The surface this nanobody covered is largely acidic, running from the end of a helix across neighbouring loops to a pair of strands, with aromatic side chains among the carboxylates. It belongs to a Bacteroidota protein annotated as transcription elongation factor GreAB, possibly just one domain of it. Every structure and every effect on binding here came from a prediction model's assessment of the interface, not from measurement.

Target: MIDIKKLDEDLTALVKAKIALSKLTYADNDYDKIEEELHDLEDDFQENYGEYLEEALADVHDEFCPDNDVLLPIAYLADEYVVTEDTIDVAPGHGVLVEADDFASSKVTLALAPKPTRIVLQAGNDHKEVVWKAS

Starting nanobody: QVQLQESGGGLVQPGGSLRLSCAASGRIGTILKMSWFRQAPGKEREFVAVAFKTGGLTFYADSVQGRFTVSRDDAKNTVYLQMNSLKPEDTAVYYCAIRVKKDSGRVLDYWGQGTQVTVSA

Computed backbone of the complex, before any changes:
């Protein structure tokens, strides 16, 4: 039912729009245009893929952080990504903060990333794991 | 509904090895993770190791990293803890714990009764 390639393309576009907006201020000519494009992309993404991704996020929460509420998928877009020509990775320590007792006192985050569409768990400075991948 | 039985504890000299086992029985559901904890006399219970269902992911407390290996046999609903290069500070009661998802969708944790490990010259 879900087109995984299209999902990944749409998530990539959404993440790139979010990054582009983060580089601008209200004084930049393109700010309002990119902000409107980001909101449109977010709304469309949630409409097209929200149920699919909410199930994935619920499964991840059940396994790793069952006491935390599952948020809307767009909430798992990190504030910062590390972008190369071929990859988009979640920046260290960025994502939705969750409480996961298996990681001692480490800060634990969950984030959505494209190329491929996946959910990334980070614990402290040393652990970054793909805990779900679209298929 | 779910019962956990640890085994494999005992007395061992420093530098020795033990293998703990924990078998789950009853109406289990889906096992999401299997974990080991320990409690030394006069101390709080502390995390040792976990094996998640997803991706075969494992994590360890810093104090045991490189010496202990957790693994699971899903066909037997059993988790193992291979403990190598044991030190006196590893002396504790070791507890098995599992997190399960029932058919109802409920997520529940279960604990074993513990098995004693003593590392002494």
């Amino acid at each position: 039912m879900i087109d995984i390639k299209k999902l990944d393309e749409d998530l990539t576009a959404l993440v790139k729009a979010k990054i582009a907006l983060s580089k601008l201020t209200y004084a930049d000519n393109d700010y309002d245009k990119i902000e409107e494009e980001l909101h449109d992309l977010e709304d469309d993404f949630q409409e097209n893929y929200g149920e699919y991704l909410e199930e994935a996020l619920a499964d991840v929460h059940d396994e790793f952080c069952p006491d935390n509420d599952v948020l809307l998928p767009i909430a798992y877009l990190a504030d910062e990504y590390v972008v190369t020509e071929d990859t988009i990775d979640v920046a260290p320590g960025h994502g939705v903060l969750v409480e996961a007792d298996d990681f001692a006192s480490s800060k634990v985050t969950l984030a959505l990333a494209p190329k491929p569409t996946r959910i990334v768990l980070q614990a402290g400075n040393d652990h970054k794991e793909v805990v779900w991948k679209a298929s | 509904q779910v019962q956990l039985q640890e085994s494999g504890g005992g007395l061992v000299q420093p530098g020795g090895s033990l293998r703990l086992s924990c078998a789950a029985s009853g109406r289990i559901g889906t096992i999401l993770k299997m974990s080991w904890f320990r409690q030394a006399p006069g101390k709080e219970r502390e995390f040792v190791a976990v094996a998640f269902k997803t991706g075969g992911l494992t994590f360890y407390a810093d104090s045991v990293q490189g010496r202990f290996t957790v693994s699971r046999d899903d066909a037997k609903n059993t988790v193992y803890l291979q403990m190598n290069s044991l030190k006196p500070e590893d002396t504790a009661v070791y507890y098995c714990a599992i997190r399960v998802k029932k058919d109802s969708g409920r997520v529940l944790d279960y604990w074993g009764q513990g098995t004693q490990v003593t590392v002494s010259a």

Numbering is sequential along each chain, with no antibody scheme. Mutations were always in the nanobody, and each design was compared with the parent, meaning the best design up to that point.

The first design combined K33->N in CDR1 with F52->W and L57->Y in CDR2, and predicted affinity fell sharply. K33 had formed a salt bridge with the target's D102, L57 had rested on its F64 and E129, and F52 had sat among its E63, F64, D102 and F103. The larger rings may have crowded the site, but the model found no reliable pose and no mutation can be singled out.

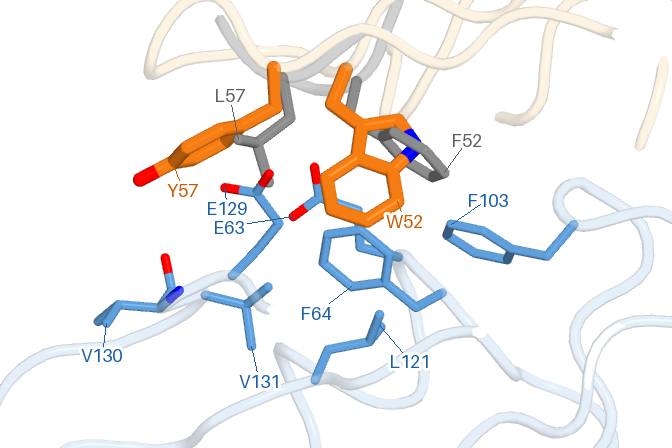
F52->W and L57->Y overlaid on the parent's pose near target E63, F64, F103 and E129, with old side chains gray, new ones orange and target residues blue. In every panel, a dashed line is a polar contact in that particular model; the discussion ignores those that don't recur across predictions.

With G55->N, L57->I and F59->G, all in CDR2, computed binding went up. N55 made a hydrogen bond to the backbone of target V130, where glycine had made no lasting contact. I57 kept the packing on target F64 and E129, while G59 gave up the ring that had lain against target F103 and H127. The new bond may have outweighed that loss, though it was not tested alone. This design became the parent.

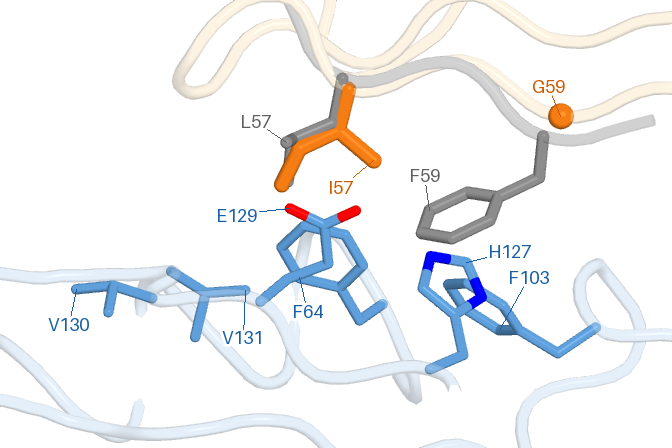
L57->I and F59->G beside target F64, F103, H127 and E129.

Pairing F52->Y with R99->K in CDR3 was predicted to be strongly deleterious. Y52 kept the phenylalanine's neighbours and even added a hydrogen bond to target D102, whereas K99 only grazed target D62 and P66, the latter having been arginine's packing partner. Burying a hydroxyl or shortening residue 99 could each have been costly, and the extra bond did not rescue the pair.

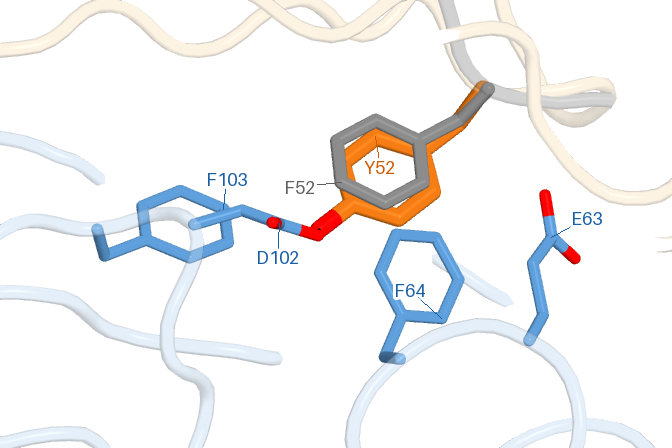
F52->Y among target E63, F64, D102 and F103.

Predicted affinity decreased steeply for F52->K, I57->L and the CDR3 mutation L108->F together. L108 had no regular contact with the target, and the variant could not be placed with confidence. Lysine might seem suited to an acidic surface, but at 52 it replaced a ring lying against the target's F64 and F103, a plausible though unisolated cause.

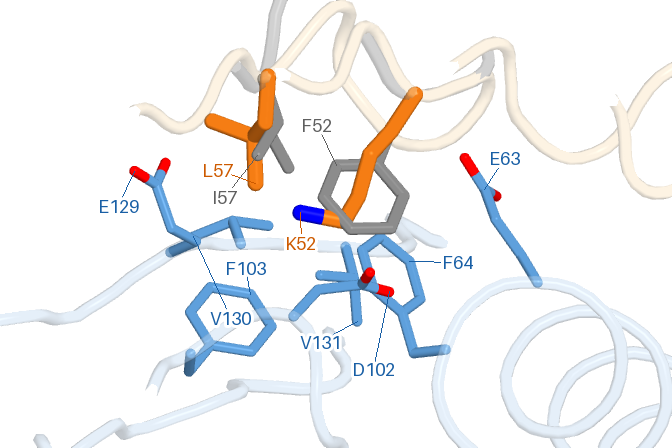
F52->K and I57->L superimposed on the parent's pose, near target F64, D102, F103 and E129.

K53->R, in CDR2, was predicted to be neutral. Both residues hydrogen bonded to target E63 through their own backbone, which would explain why exchanging one long basic side chain for another mattered little.

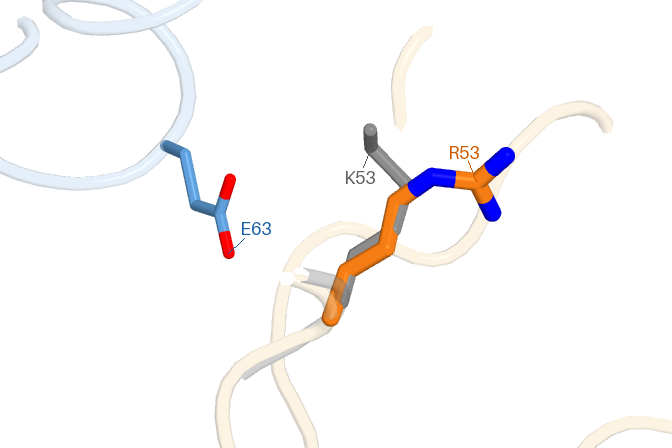
K53->R next to target E63.

Computed binding went down with I57->V. Valine still touched target F64 and E129 and also met F103, so the list of neighbours does not explain the loss. Being one carbon smaller, it may have filled the space less well.

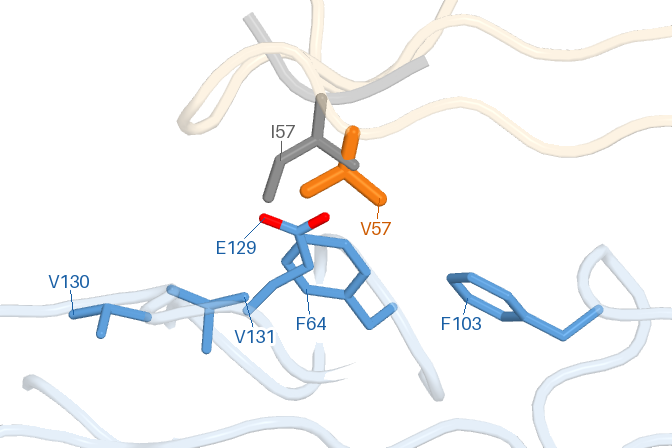
I57->V with target F64, F103 and E129.

The combination of L32->I in CDR1, T54->D in CDR2 and K101->R in CDR3 was expected to reduce affinity greatly. In the parent, L32 leaned on target D62 and E63, T54 hydrogen bonded to E63 and touched V131, and K101 formed salt bridges with D59 and D62. No dependable pose emerged. Placing aspartate beside a glutamate suggests charge repulsion, although the other mutations may have contributed.

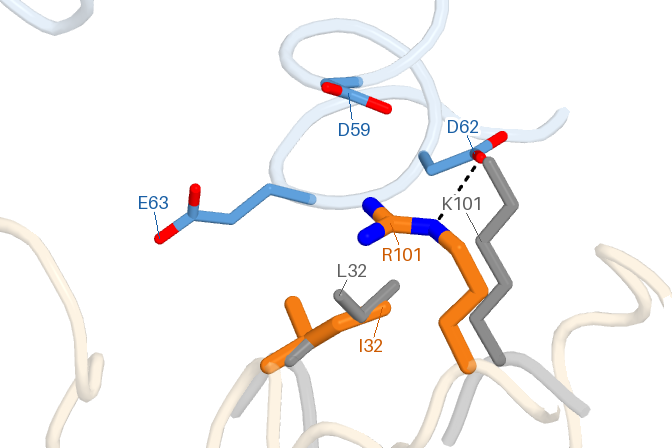
K101->R and L32->I by target D59, D62 and E63.

F52->I on its own made predicted affinity fall a long way. The phenylalanine had spanned the target's helix, at E63 and F64, and its loop, at D102 and F103, and with isoleucine the model no longer settled on a complex. Hydrophobicity alone was apparently insufficient, and the reach and flat face of the ring probably mattered.

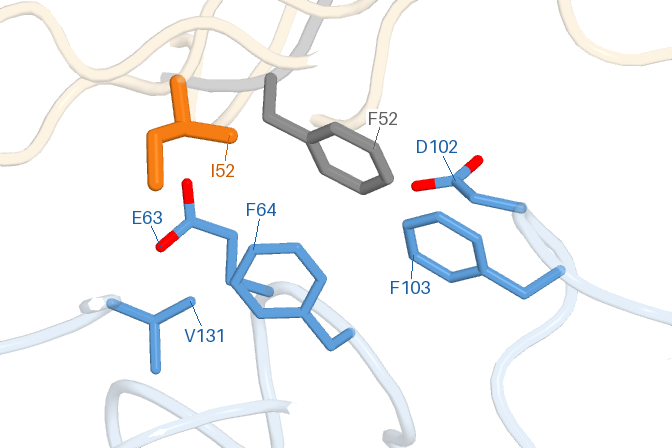
F52->I amid target E63, F64, D102 and F103.

For T54->F, computed binding dropped heavily. Threonine had bonded to target E63 through both backbone and side chain while fitting against V131. Phenylalanine has no hydroxyl and needs much more room, either of which could explain why the pose became uncertain.

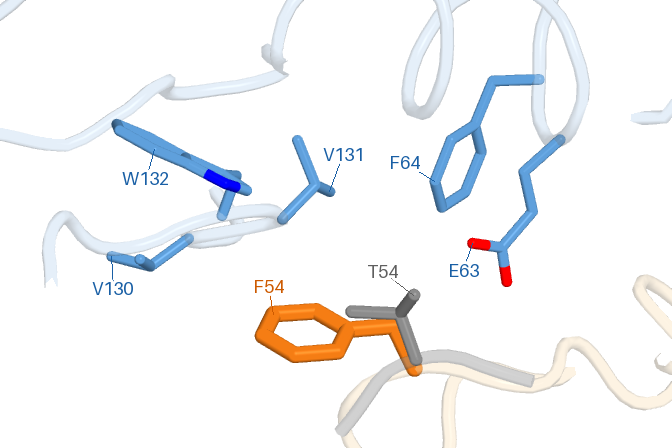
T54->F near target E63, F64 and V131.

Predicted affinity increased when K33->A was combined with G59->W. The tryptophan covered target F103, A123 and H127, a patch that glycine had left bare. A33 lost the salt bridge and hardly reached target D102, but the nanobody's R99 now paired with that aspartate and hydrogen bonded to the backbone of target E63. Removing lysine may have made room for arginine, although the contributions of the two mutations cannot be separated. Both were carried forward in the new parent.

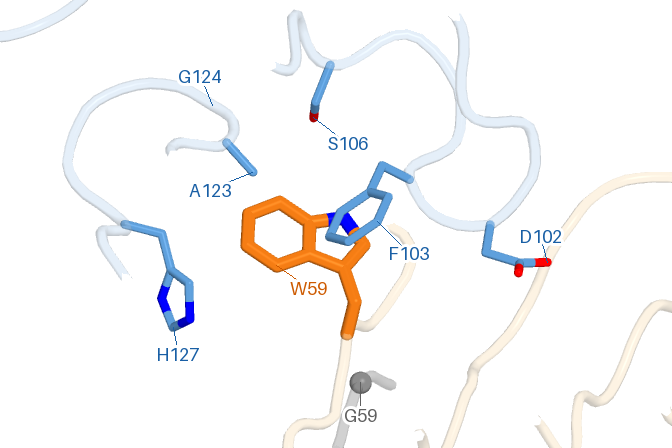
G59->W facing target F103, A123 and H127.

F52->K together with W59->T was predicted to be highly deleterious. Both rings had packed against target F103, and without them there was no trustworthy pose. Since an earlier parent had managed with glycine at 59, the lysine at 52 is the likelier cause.

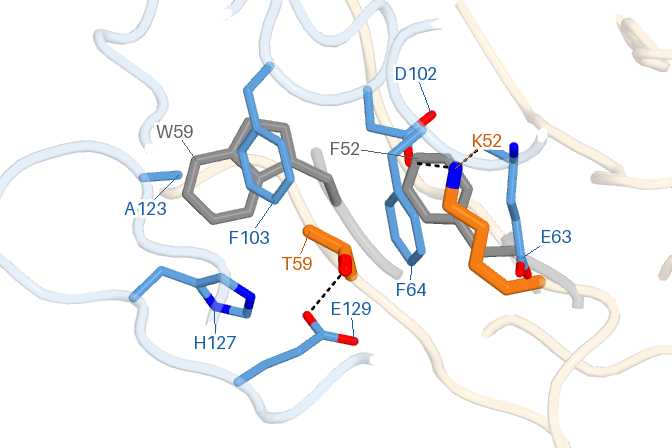
F52->K and W59->T around target F64, D102, F103 and H127.

V107->S, in CDR3, left computed binding essentially unchanged. Valine had rested on target D62, while serine merely brushed D62 and P66. That packing seems to have contributed little, and the parent kept its valine.

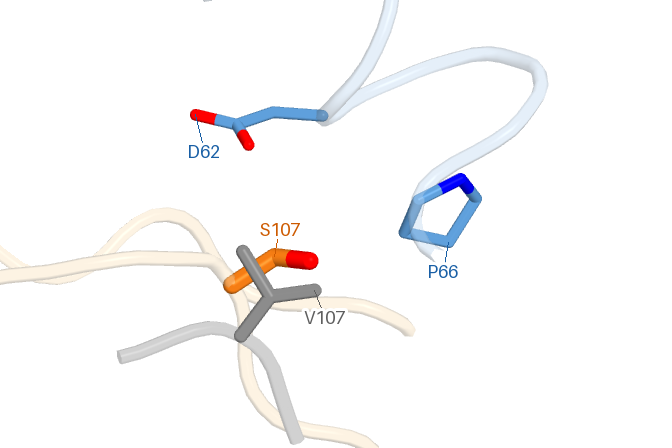
V107->S near target D62 and P66.

A design carrying L32->F, W59->G and R99->K showed a large decrease in predicted affinity. It put a bulkier residue against target D62 and E63, removed the tryptophan from target F103 and H127, and replaced the arginine linking target E63, P66 and D102. Lysine keeps the charge but lacks arginine's broad, multiply bonding tip. With no credible pose, the loss cannot be divided among the three.

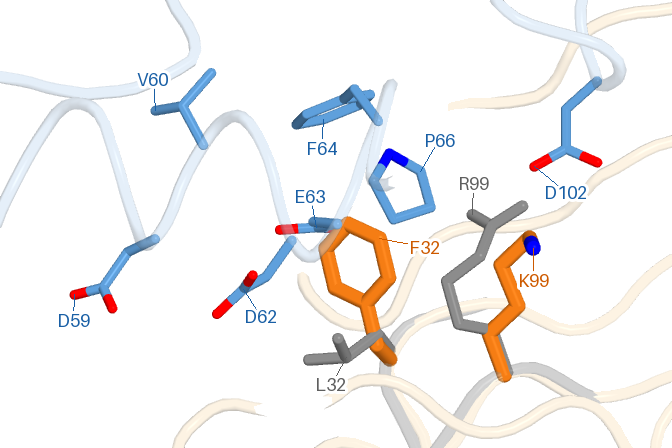
R99->K and L32->F laid over the parent's pose, by target D62, E63, P66 and D102.

I57->K was expected to reduce affinity. Lysine left isoleucine's partners, target F64 and E129, to touch and hydrogen bond with target H127, while the nanobody's N55 gained a bond to E129. These polar contacts apparently did not make up for the lost nonpolar packing.

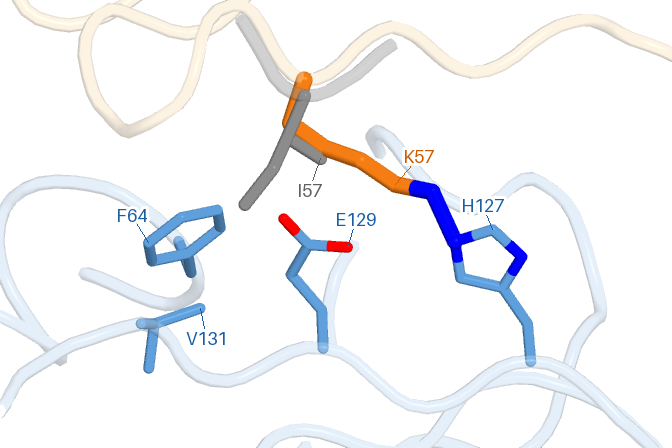
I57->K with target F64, H127 and E129.

With I57->L, predicted affinity rose. Leucine gave up target F64 but kept E129 and packed on F103 and H127. Nearby, the nanobody's N55 lay against E129 and hydrogen bonded to it, and W59 gained a bond to the backbone of target F103. Branching one carbon further out may have let leucine and its neighbours settle more snugly. This restored the starting residue in new surroundings, and the design became the parent.

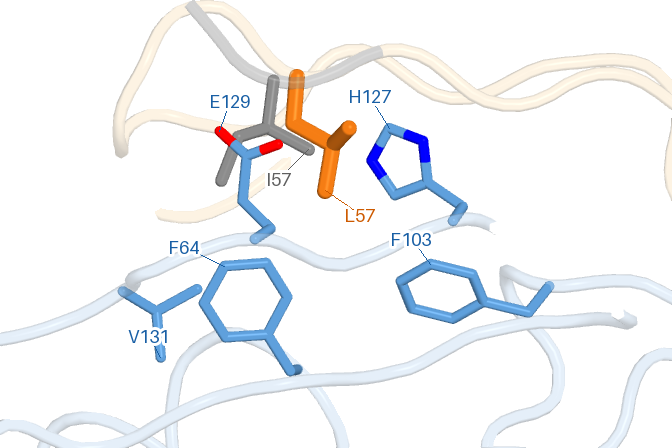
I57->L among target F64, F103, H127 and E129.

L57->S sent computed binding down. Serine hydrogen bonded to target E129 but lost leucine's packing on that residue, F103 and H127. As with lysine, a polar bond seemed a poor exchange for a well-fitted aliphatic side chain.

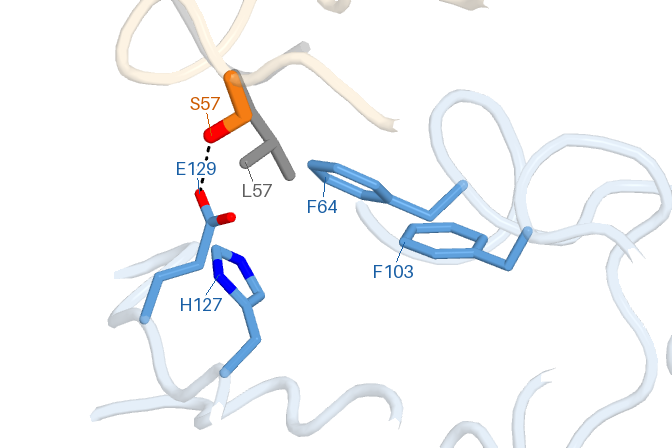
L57->S beside target F103, H127 and E129.

R99->N was predicted to be severely deleterious. Arginine had bonded to the backbone of target E63, packed on P66 and formed a salt bridge with D102. Asparagine is uncharged and probably too short to span those partners, and the model lost confidence in the pose.

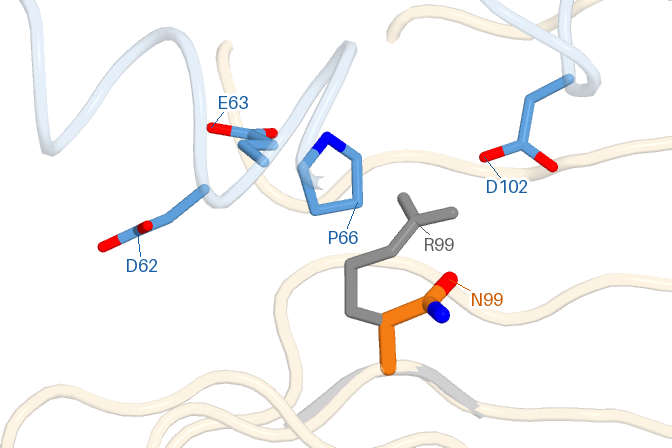
R99->N placed on the parent's pose, with target D62, E63, P66 and D102.

The best design overall was the one produced by I57->L alone. It differed from the start by K33->A, G55->N and F59->W, had a confidently modelled interface, and was expected to bind far better than the starting nanobody.

Final nanobody: QVQLQESGGGLVQPGGSLRLSCAASGRIGTILAMSWFRQAPGKEREFVAVAFKTNGLTWYADSVQGRFTVSRDDAKNTVYLQMNSLKPEDTAVYYCAIRVKKDSGRVLDYWGQGTQVTVSA

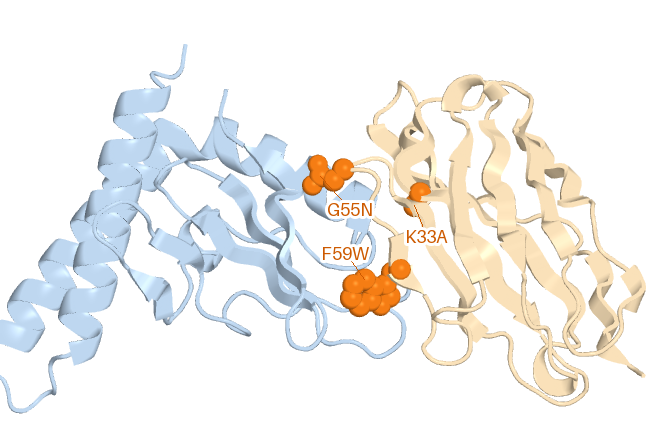
The whole final complex, with the target pale blue, the nanobody pale orange and side chains that differ from the start as orange spheres.

For this target, the predictions favor a binder that packs against its two exposed phenylalanines, F64 and F103, and meets the surrounding acids with well-placed donors. In the nanobody, that meant phenylalanine at 52, a small hydroxyl-bearing threonine at 54 for target E63, and arginine at 99 reaching between E63 and D102. Single replacements at each of these positions caused large predicted losses.

Toward the target's strands, the predictions favor leucine at 57, along with tryptophan at 59 over F103 and H127 and asparagine at 55 for E129 and the V130 backbone. The latter two, like alanine at 33, arrived alongside other mutations, so their individual value is less certain. L32 and K101 served the acidic helix but were never changed alone, while 53 tolerated arginine and 107 tolerated serine.

The predictions argue against losing the ring at 52, adding bulk at 54, shortening 99, or putting a smaller or polar residue at 57. Even on this acidic surface, an added positive charge or hydrogen bond was not expected to help when it came at the expense of close packing.